# Design review: a helical minibinder against phage shock protein A

## The starting design

The starting design was an 88-residue helical minibinder that lay against bacterial phage shock protein A with its third and fourth helices. All structures and outcomes described here were computed, with effects on binding inferred from models of the complex and not measured.

Target sequence: MTLKLKLDKAGKSRVDLLARVKLSHDKLKDLRERKASLEARALEALSKNVNPSLINEVAEEIARLENLITAEEQVLSNLEVSRDGVEKSSYSDSAAYRSV

Starting binder sequence: SPTLRVTELIQQAIYGPDPEEAVRQIGEVLRAEGVTGTDELLRYLLRLANRAREQIATGEASAAEQRRTMKQILDVLVKIIKLIAAAQ

Modelled complex:
């Protein structure tokens, strides 16, 4: 495999990884916004002393969203580790090439 | 009783200086003693919400203080629900 082709593959892999990081950030933003919206509704219901069954139902959905957020945060953390590993390898290769 | 101890910890989670430690201790008690009395705990949380509303009506608390108290009540409820789900 030529050096040019190896560098092209590394460039594509990094672009794909950055796209996956972006998608994970966007998913977290959506989940957090949905949770915040439900929290606002639950807080209004608590302030009005609305039906306890309604408060429990909303709290259960908030709990489910929290679990989804935690899971996606782990996905993002793993992606960021992979991204950082690619960045370190790319920098090291570039530095070695230039110092020749 | 386990229910009485959890209600004391709920008060510490809402009004005390270290809410995260109080919630951790709620988890320990519920895991050790089993997840029972959830309806009684919900009723207790709702009584605390009622008292927070009354404190605004009498001028004893601000709207910001009520929102903080209601947020902490909601956070405790969500934590208890997660512990119940995890125990199943």
């Amino acid at each position: 495999m030529t050096l040019k082709l190896k560098l092209d593959k590394a460039g594509k892999s990094r672009v794909d990884l950055l796209a996956r990081v972006k998608l994970s950030h966007d998913k977290l933003k959506d989940l957090r916004e949905r949770k915040a919206s439900l929290e606002a509704r639950a807080l209004e219901a608590l302030s009005k002393n609305v039906n306890p069954s309604l408060i429990n139902e909303v709290a259960e959905e908030i709990a489910r969203l929290e679990n989804l957020i935690t899971a996606e945060e782990q996905v993002l953390s793993n992606l960021e580790v992979s991204r950082d590993g690619v960045e370190k390898s790319s920098y090291s290769d570039s530095a070695a090439y230039r110092s020749v | 009783s386990p229910t009485l101890r959890v209600t004391e910890l709920i008060q510490q989670a809402i009004y005390g200086p270290d809410p995260e430690e109080a919630v951790r201790q709620i988890g320990e008690v519920l895991r050790a003693e089993g997840v029972t009395g959830t309806d009684e705990l919900l009723r207790y949380l709702l009584r605390l919400a009622n008292r927070a509303r009354e404190q605004i009506a009498t001028g004893e608390a601000s709207a910001a203080e009520q929102r903080r108290t209601m947020k902490q009540i909601l956070d405790v409820l969500v934590k208890i629900i997660k512990l119940i789900a995890a125990a199943q």

The site consisted of two target helices and the loop between them. Binder helix 4 laid Met70, Leu74, Leu77, Val78 and Ile81 along a largely nonpolar surface that included target Ala42, Leu43, Leu46, Ala59, Ile62 and Ala63. At its margins, binder Lys71 rested on target Leu43, binder Lys82 formed a salt bridge with target Glu66, and binder Asp75 sat near the like charge of target Glu39. Helix 3 met the region around the loop through binder Leu42, Leu46 and Arg53.

Each mutant was made from, and compared with, the best design up to that point, called the reference. The starting design was the first reference.

## The contact face of helices 3 and 4

The first mutant combined Leu42Ile and Arg53Thr in helix 3. Binder Leu42 had rested against target Asn56, while Arg53 had hydrogen-bonded to the backbone of target Leu46 and touched Ser47 and Asn49. The pair was predicted to be highly damaging, and the binder could not be placed reliably. Threonine was probably too short to reach the backbone as arginine had, although the effects of the two swaps could not be separated.

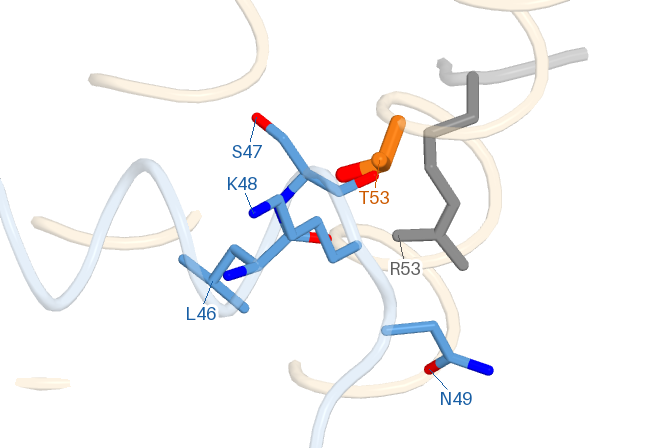
Arg53Thr is overlaid on the reference pose near target Leu46, Ser47 and Asn49, with the old side chain gray, the new one orange and target residues blue. Each close-up shows one of several predicted models, with close polar atoms joined by dashes; some don't hold up in repeat predictions, and the text doesn't count them.

Arg53Glu was paired with Leu77Phe, replacing the same arginine and a helix 4 leucine that had touched target Ala59. This mutant was expected to be a much weaker binder, and it gave no dependable model of the complex. Glutamate cannot donate a hydrogen bond to a backbone carbonyl, and a phenyl ring may have crowded the target helix at Ala59. Either could have accounted for the loss.

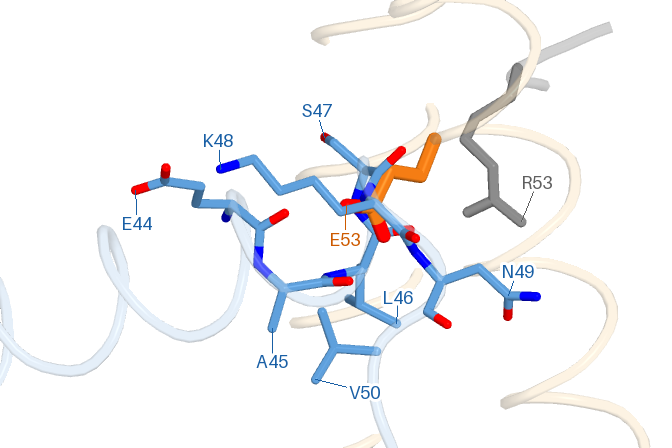
Arg53Glu is shown on the reference pose beside target residues Glu44 through Val50.

Leu42Phe and Val78Phe put aromatic rings on both helices. Binder Leu42 had contacted target Asn56, and Val78 had nestled among target Ala59, Ile62 and Ala63. The combination was predicted to be severely damaging, leaving no trustworthy contacts to inspect. Small alanines let a neighboring helix approach closely, so a ring at binder position 78 may have held the helices apart.

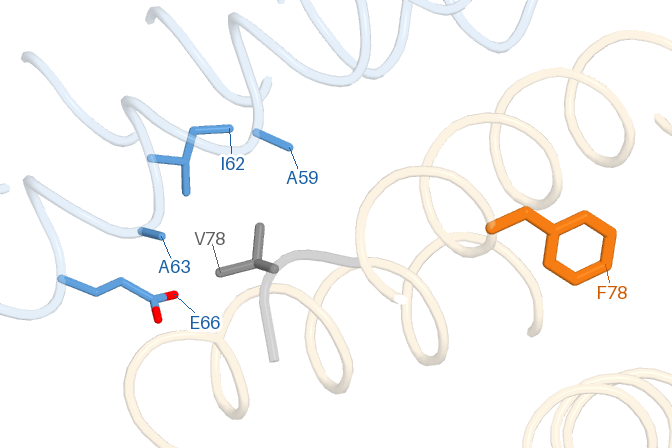
Val78Phe is shown on the reference pose with target Ala59, Ile62, Ala63 and Glu66.

Leu74Lys and Leu77Glu introduced charges into helix 4. Binder Leu74 had lain against target Glu39, Ala42, Leu43 and Ile62, and binder Leu77 against target Ala59. A far weaker binder was expected, and its position on the target was uncertain. Although lysine could in principle pair with target Glu39, burying charged groups against a mostly nonpolar surface probably cost more than such a pairing could return.

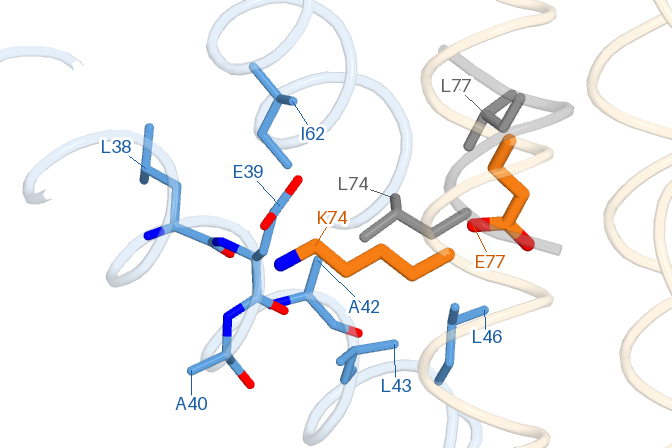
Leu74Lys and Leu77Glu are overlaid on the reference pose near target Glu39, Ala42, Leu43, Leu46 and Ile62.

Leu42Trp alone enlarged the helix 3 residue that had touched target Asn56. It was predicted to be tolerated, performing about as well as the reference, and was not carried forward. Tryptophan kept the contact with Asn56 and found no new partner. The position apparently had room to spare, which suggested, without proving, that the swaps at binder positions 53 and 78 had driven the earlier losses involving Leu42.

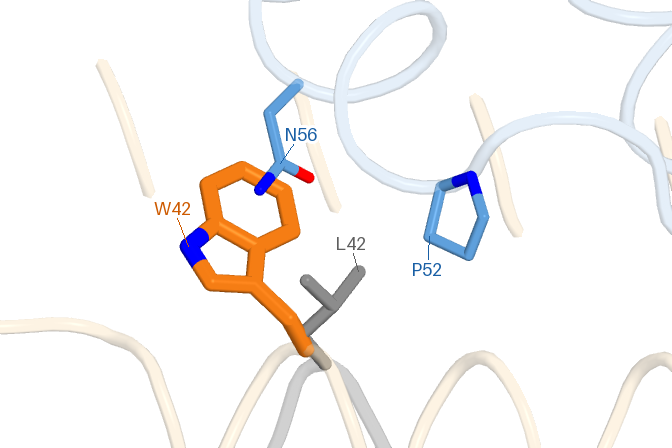
Leu42Trp is shown beside target Pro52 and Asn56.

The next mutant carried Leu46Gln and Lys82Arg. The binder's own Leu46 had rested on target Pro52, while its Lys82 had touched target Ala63 and paired with Glu66. Together the swaps were predicted to be very damaging, and no reliable binding arrangement emerged. Glutamine may have been a poor partner for the nonpolar proline ring, but arginine, which keeps the charge and changes the shape, could also have contributed.

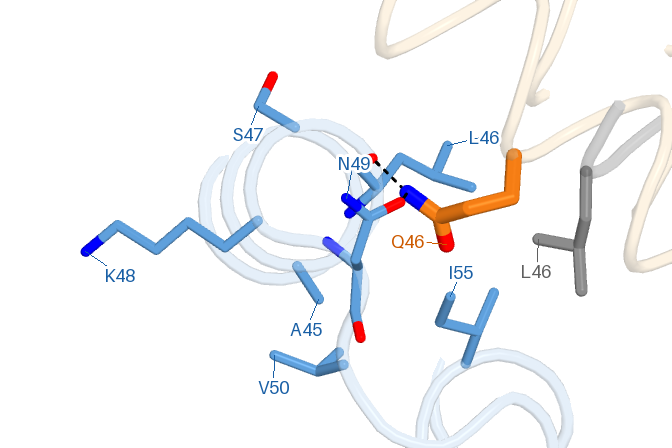
Binder Leu46Gln is shown with target Ala45 through Val50 and Ile55.

Val78Met changed only the valine that had sat among target Ala59, Ile62 and Ala63. The mutant was expected to bind much more weakly and could not be positioned with confidence. Since methionine is also nonpolar, size and shape were the likely problem. As with phenylalanine, a larger side chain seemed ill suited to this close approach between helices.

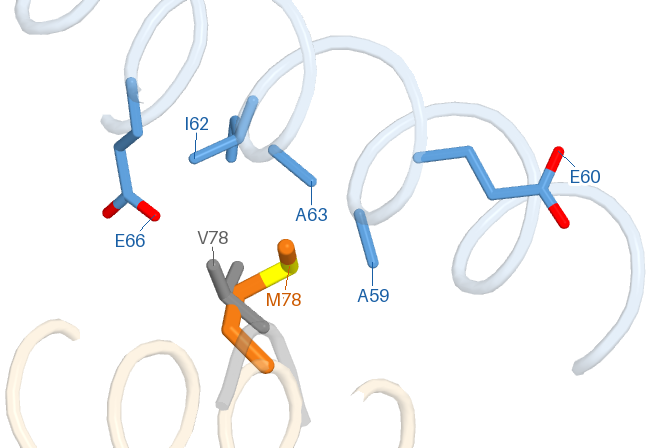
Val78Met is shown among target Ala59, Glu60, Ile62, Ala63 and Glu66.

Arg53Phe replaced the arginine that had reached the backbone of target Leu46 and lain along Ser47 and Asn49. This single swap was predicted to be strongly damaging, with new contacts too uncertain to describe. Phenylalanine offered bulk but no side-chain hydrogen bond donor, suggesting that this pose relied on arginine's long reach and polar tip.

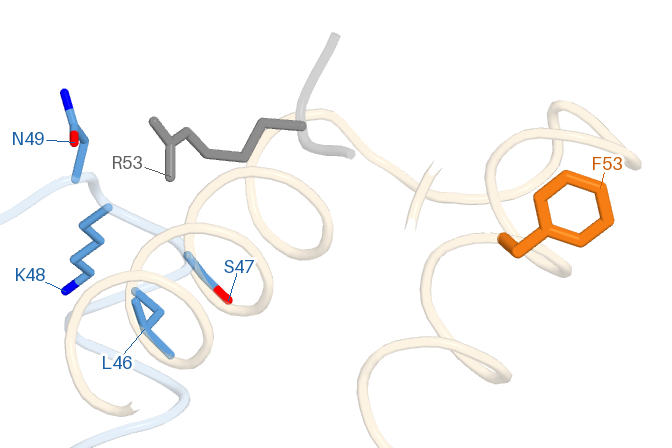
Arg53Phe is overlaid on the reference pose by target Leu46, Ser47, Lys48 and Asn49.

Leu74Val shortened the side chain that had spanned both target helices, from Glu39, Ala42 and Leu43 across to Ile62. The expected result was a much weaker binder, and the modelled complex was unreliable. Valine probably left the space between the helices underfilled, and it also favors helical structure less than leucine does. The starting design remained the reference.

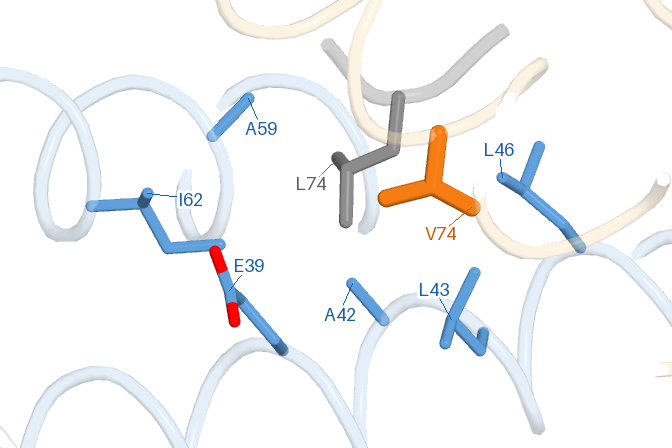
Leu74Val is shown on the reference pose with target Glu39, Ala42, Leu43, Leu46, Ala59 and Ile62.

## Positions on helices 1, 2 and 3

Ala32Arg altered a helix 2 residue that had made no consistent contact with the target. It was predicted to be advantageous, and this mutant became the reference. Arginine made no consistent contact either, so the interface did not explain the gain. An indirect effect on the binder's fold or overall charge was possible.

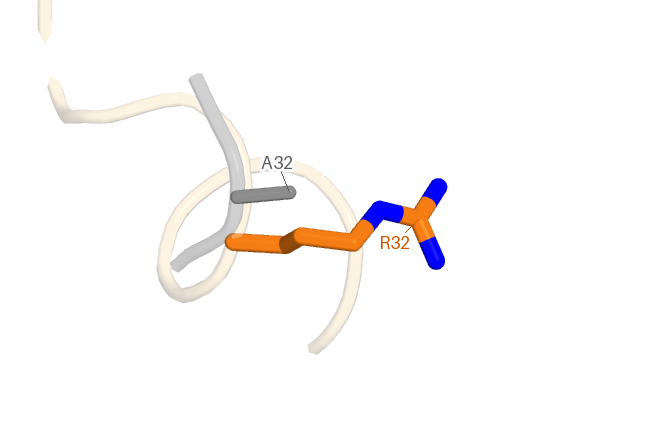
Ala32Arg is shown with the previous binder overlaid on the new pose and no target residue near enough to draw.

With Arg32 in place, Arg53Ile replaced the binder residue that had hydrogen-bonded to target Leu46 and touched Ser47 and Asn49. The swap was predicted to be highly damaging and was dropped. Isoleucine only grazed target Leu46, and binder Leu74 lost its contact with target Ala42. In keeping with the other swaps at position 53, losing the long hydrogen bond donor probably loosened this pose, here as far away as helix 4.

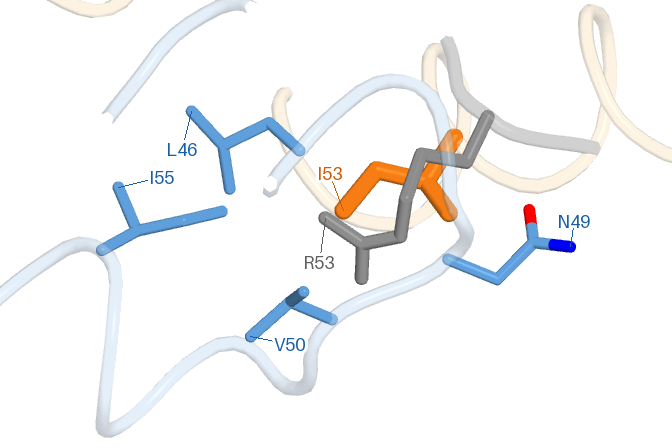
Arg53Ile is shown near target Leu46, Asn49, Val50 and Ile55, with the previous binder overlaid on the new pose.

Thr7Val in helix 1 came with Asn50Phe in helix 3. Neither original residue had maintained contact with the target. This mutant was expected to be a much stronger binder and became the reference, retaining Arg32.

The binder shifted on the target. Its Val7 now sat against target Pro52, Ile55 and Asn56, its Thr3 gained hydrogen bonds to target Asn56 and Glu60, and its Leu4 met target Pro52. In exchange, binder Leu46 left Pro52, and binder Arg53 lost its hydrogen bond to target Leu46 and its contact with Ser47. Replacing threonine's hydroxyl with a methyl plausibly helped helix 1 settle on the nonpolar patch at target Pro52 and Ile55. Binder Phe50 had no lasting target contact but could have influenced the shift, so the credit belonged to the pair.

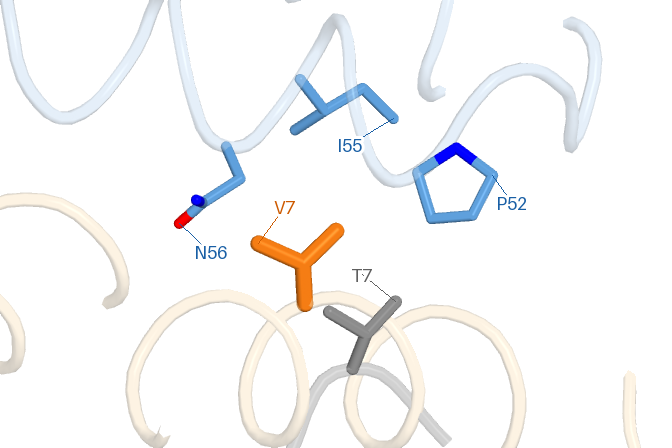
Thr7Val is shown with target Pro52, Ile55 and Asn56, with the previous binder overlaid on the new pose.

## Helix 1 and its neighboring helices

Ile14Tyr changed a helix 1 residue that rested on target Leu46 in the new reference. It was predicted to be severely damaging, and the binder had no well-defined placement. Isoleucine against leucine had been a natural aliphatic match, and the longer, rigid tyrosine with its polar hydroxyl probably did not fit the same space.

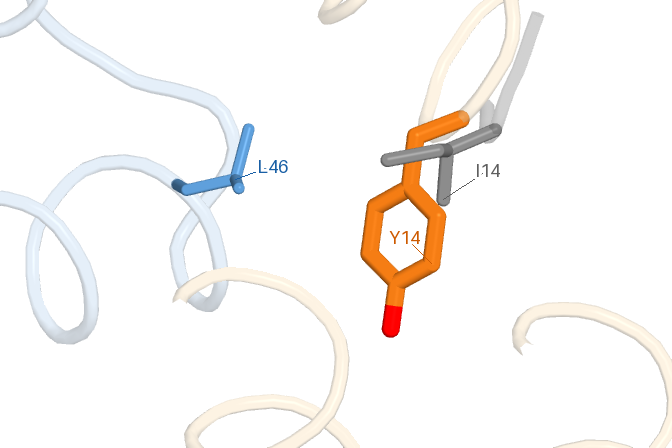
Ile14Tyr is overlaid on the reference pose next to target Leu46.

Val7Thr and Ile56Leu restored the original residue at position 7 and altered helix 3, while keeping Phe50. Binder Val7 had touched target Pro52, Ile55 and Asn56, whereas binder Ile56 had no regular target partner. A much weaker binder was expected, and no convincing pose was found. This fitted a need for a nonpolar residue at position 7, but it was not a clean reversal, because Ile56Leu might have disturbed the binder's own packing.

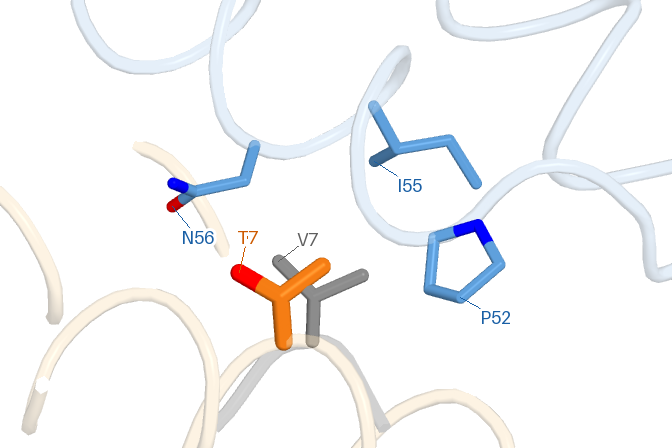
Val7Thr is shown on the reference pose beside target Pro52, Ile55 and Asn56.

Gln11Asn was combined with Arg67Leu. Binder Gln11 had lightly brushed target Leu46, Asn49, Val50, Pro52 and Ile55, and Arg67 in helix 4 had leaned on target Leu43. The pair was predicted to be very damaging, and its contacts could not be assigned reliably. Asparagine may have fallen short of the target loop, or leucine may have lacked arginine's reach and charge. The earlier contacts did not settle which mattered.

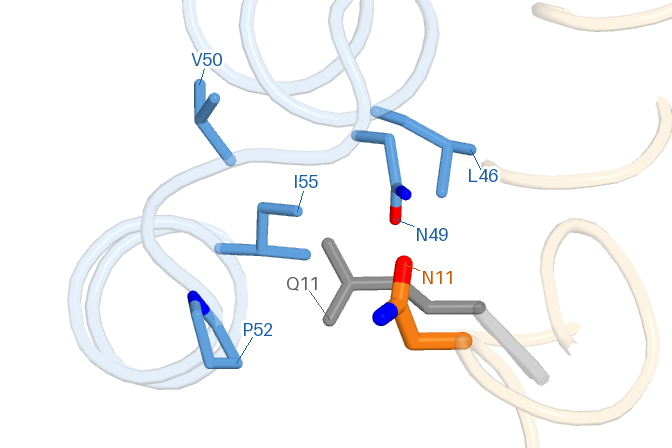
Gln11Asn is overlaid on the reference pose with target Leu46, Asn49, Val50, Pro52 and Ile55.

Val7His and Lys82Arg replaced the valine lying on target Pro52, Ile55 and Asn56 and the lysine that had touched target Ala63 and formed a salt bridge with Glu66. This mutant was expected to bind far more weakly, with no credible arrangement on the target. Histidine, larger and more polar than valine, probably suited the patch poorly. However, both mutants containing Lys82Arg had fared badly, and that swap was never examined alone.

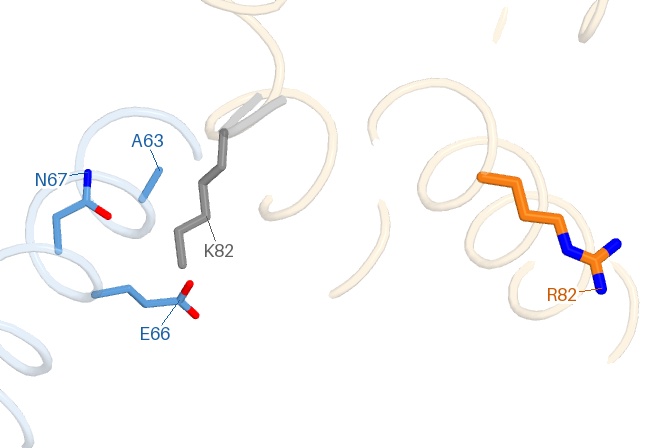
Lys82Arg is shown on the reference pose near target Ala63, Glu66 and Asn67.

## The whole interface

The best design carried Thr7Val, Ala32Arg and Asn50Phe. It was expected to be a much stronger binder than the starting design, and its interface, formed by helices 1 and 4, was predicted with confidence.

Final binder sequence: SPTLRVVELIQQAIYGPDPEEAVRQIGEVLRREGVTGTDELLRYLLRLAFRAREQIATGEASAAEQRRTMKQILDVLVKIIKLIAAAQ

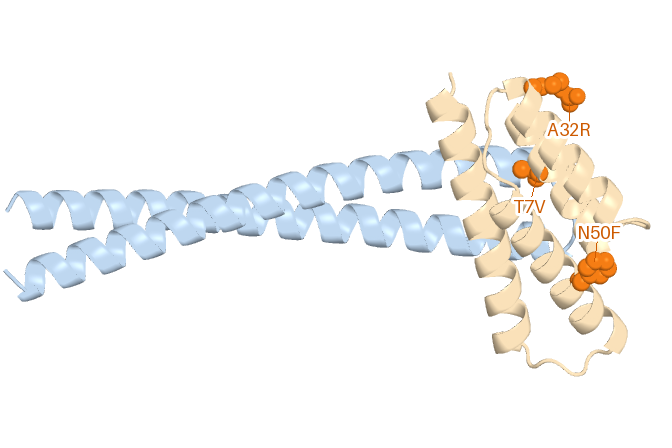
The final complex is shown with the target pale blue, the binder pale orange and the side chains changed by Thr7Val, Ala32Arg and Asn50Phe as orange spheres.

The predictions favored closely fitted aliphatic side chains bordered by polar contacts. On helix 1, that meant a compact nonpolar Val7 against target Pro52 and Ile55, with binder Leu4 and Glu8 also meeting Pro52, and binder Ile14 against target Leu46. Binder Thr3 hydrogen-bonded to target Asn56 and Glu60, and binder Tyr15 to the backbone of target Leu46 and Ser47. The Leu46 backbone thus had a partner in both poses, first binder Arg53 and then Tyr15, which suggested that a donor reaching it was worth keeping.

On helix 4, the models favored leucine at position 74 against target Ala42 and Leu43, and a small valine at 78 against target Ile62 and Ala63. Binder Met70, Leu77 and Ile81 extended this nonpolar strip, while binder Lys71 and Lys82 formed salt bridges with target Glu39 and Glu66, respectively. Binder Arg32 and Phe50 belonged to the favored design, although no direct contact explained their roles.

The predictions argued against shortening Leu74, enlarging Val78 or replacing Arg53 in the original pose, and against tyrosine at position 14 in the shifted one. With less certainty, because the evidence came from paired swaps, they also disfavored charges at binder positions 74 and 77 and polar side chains at position 7.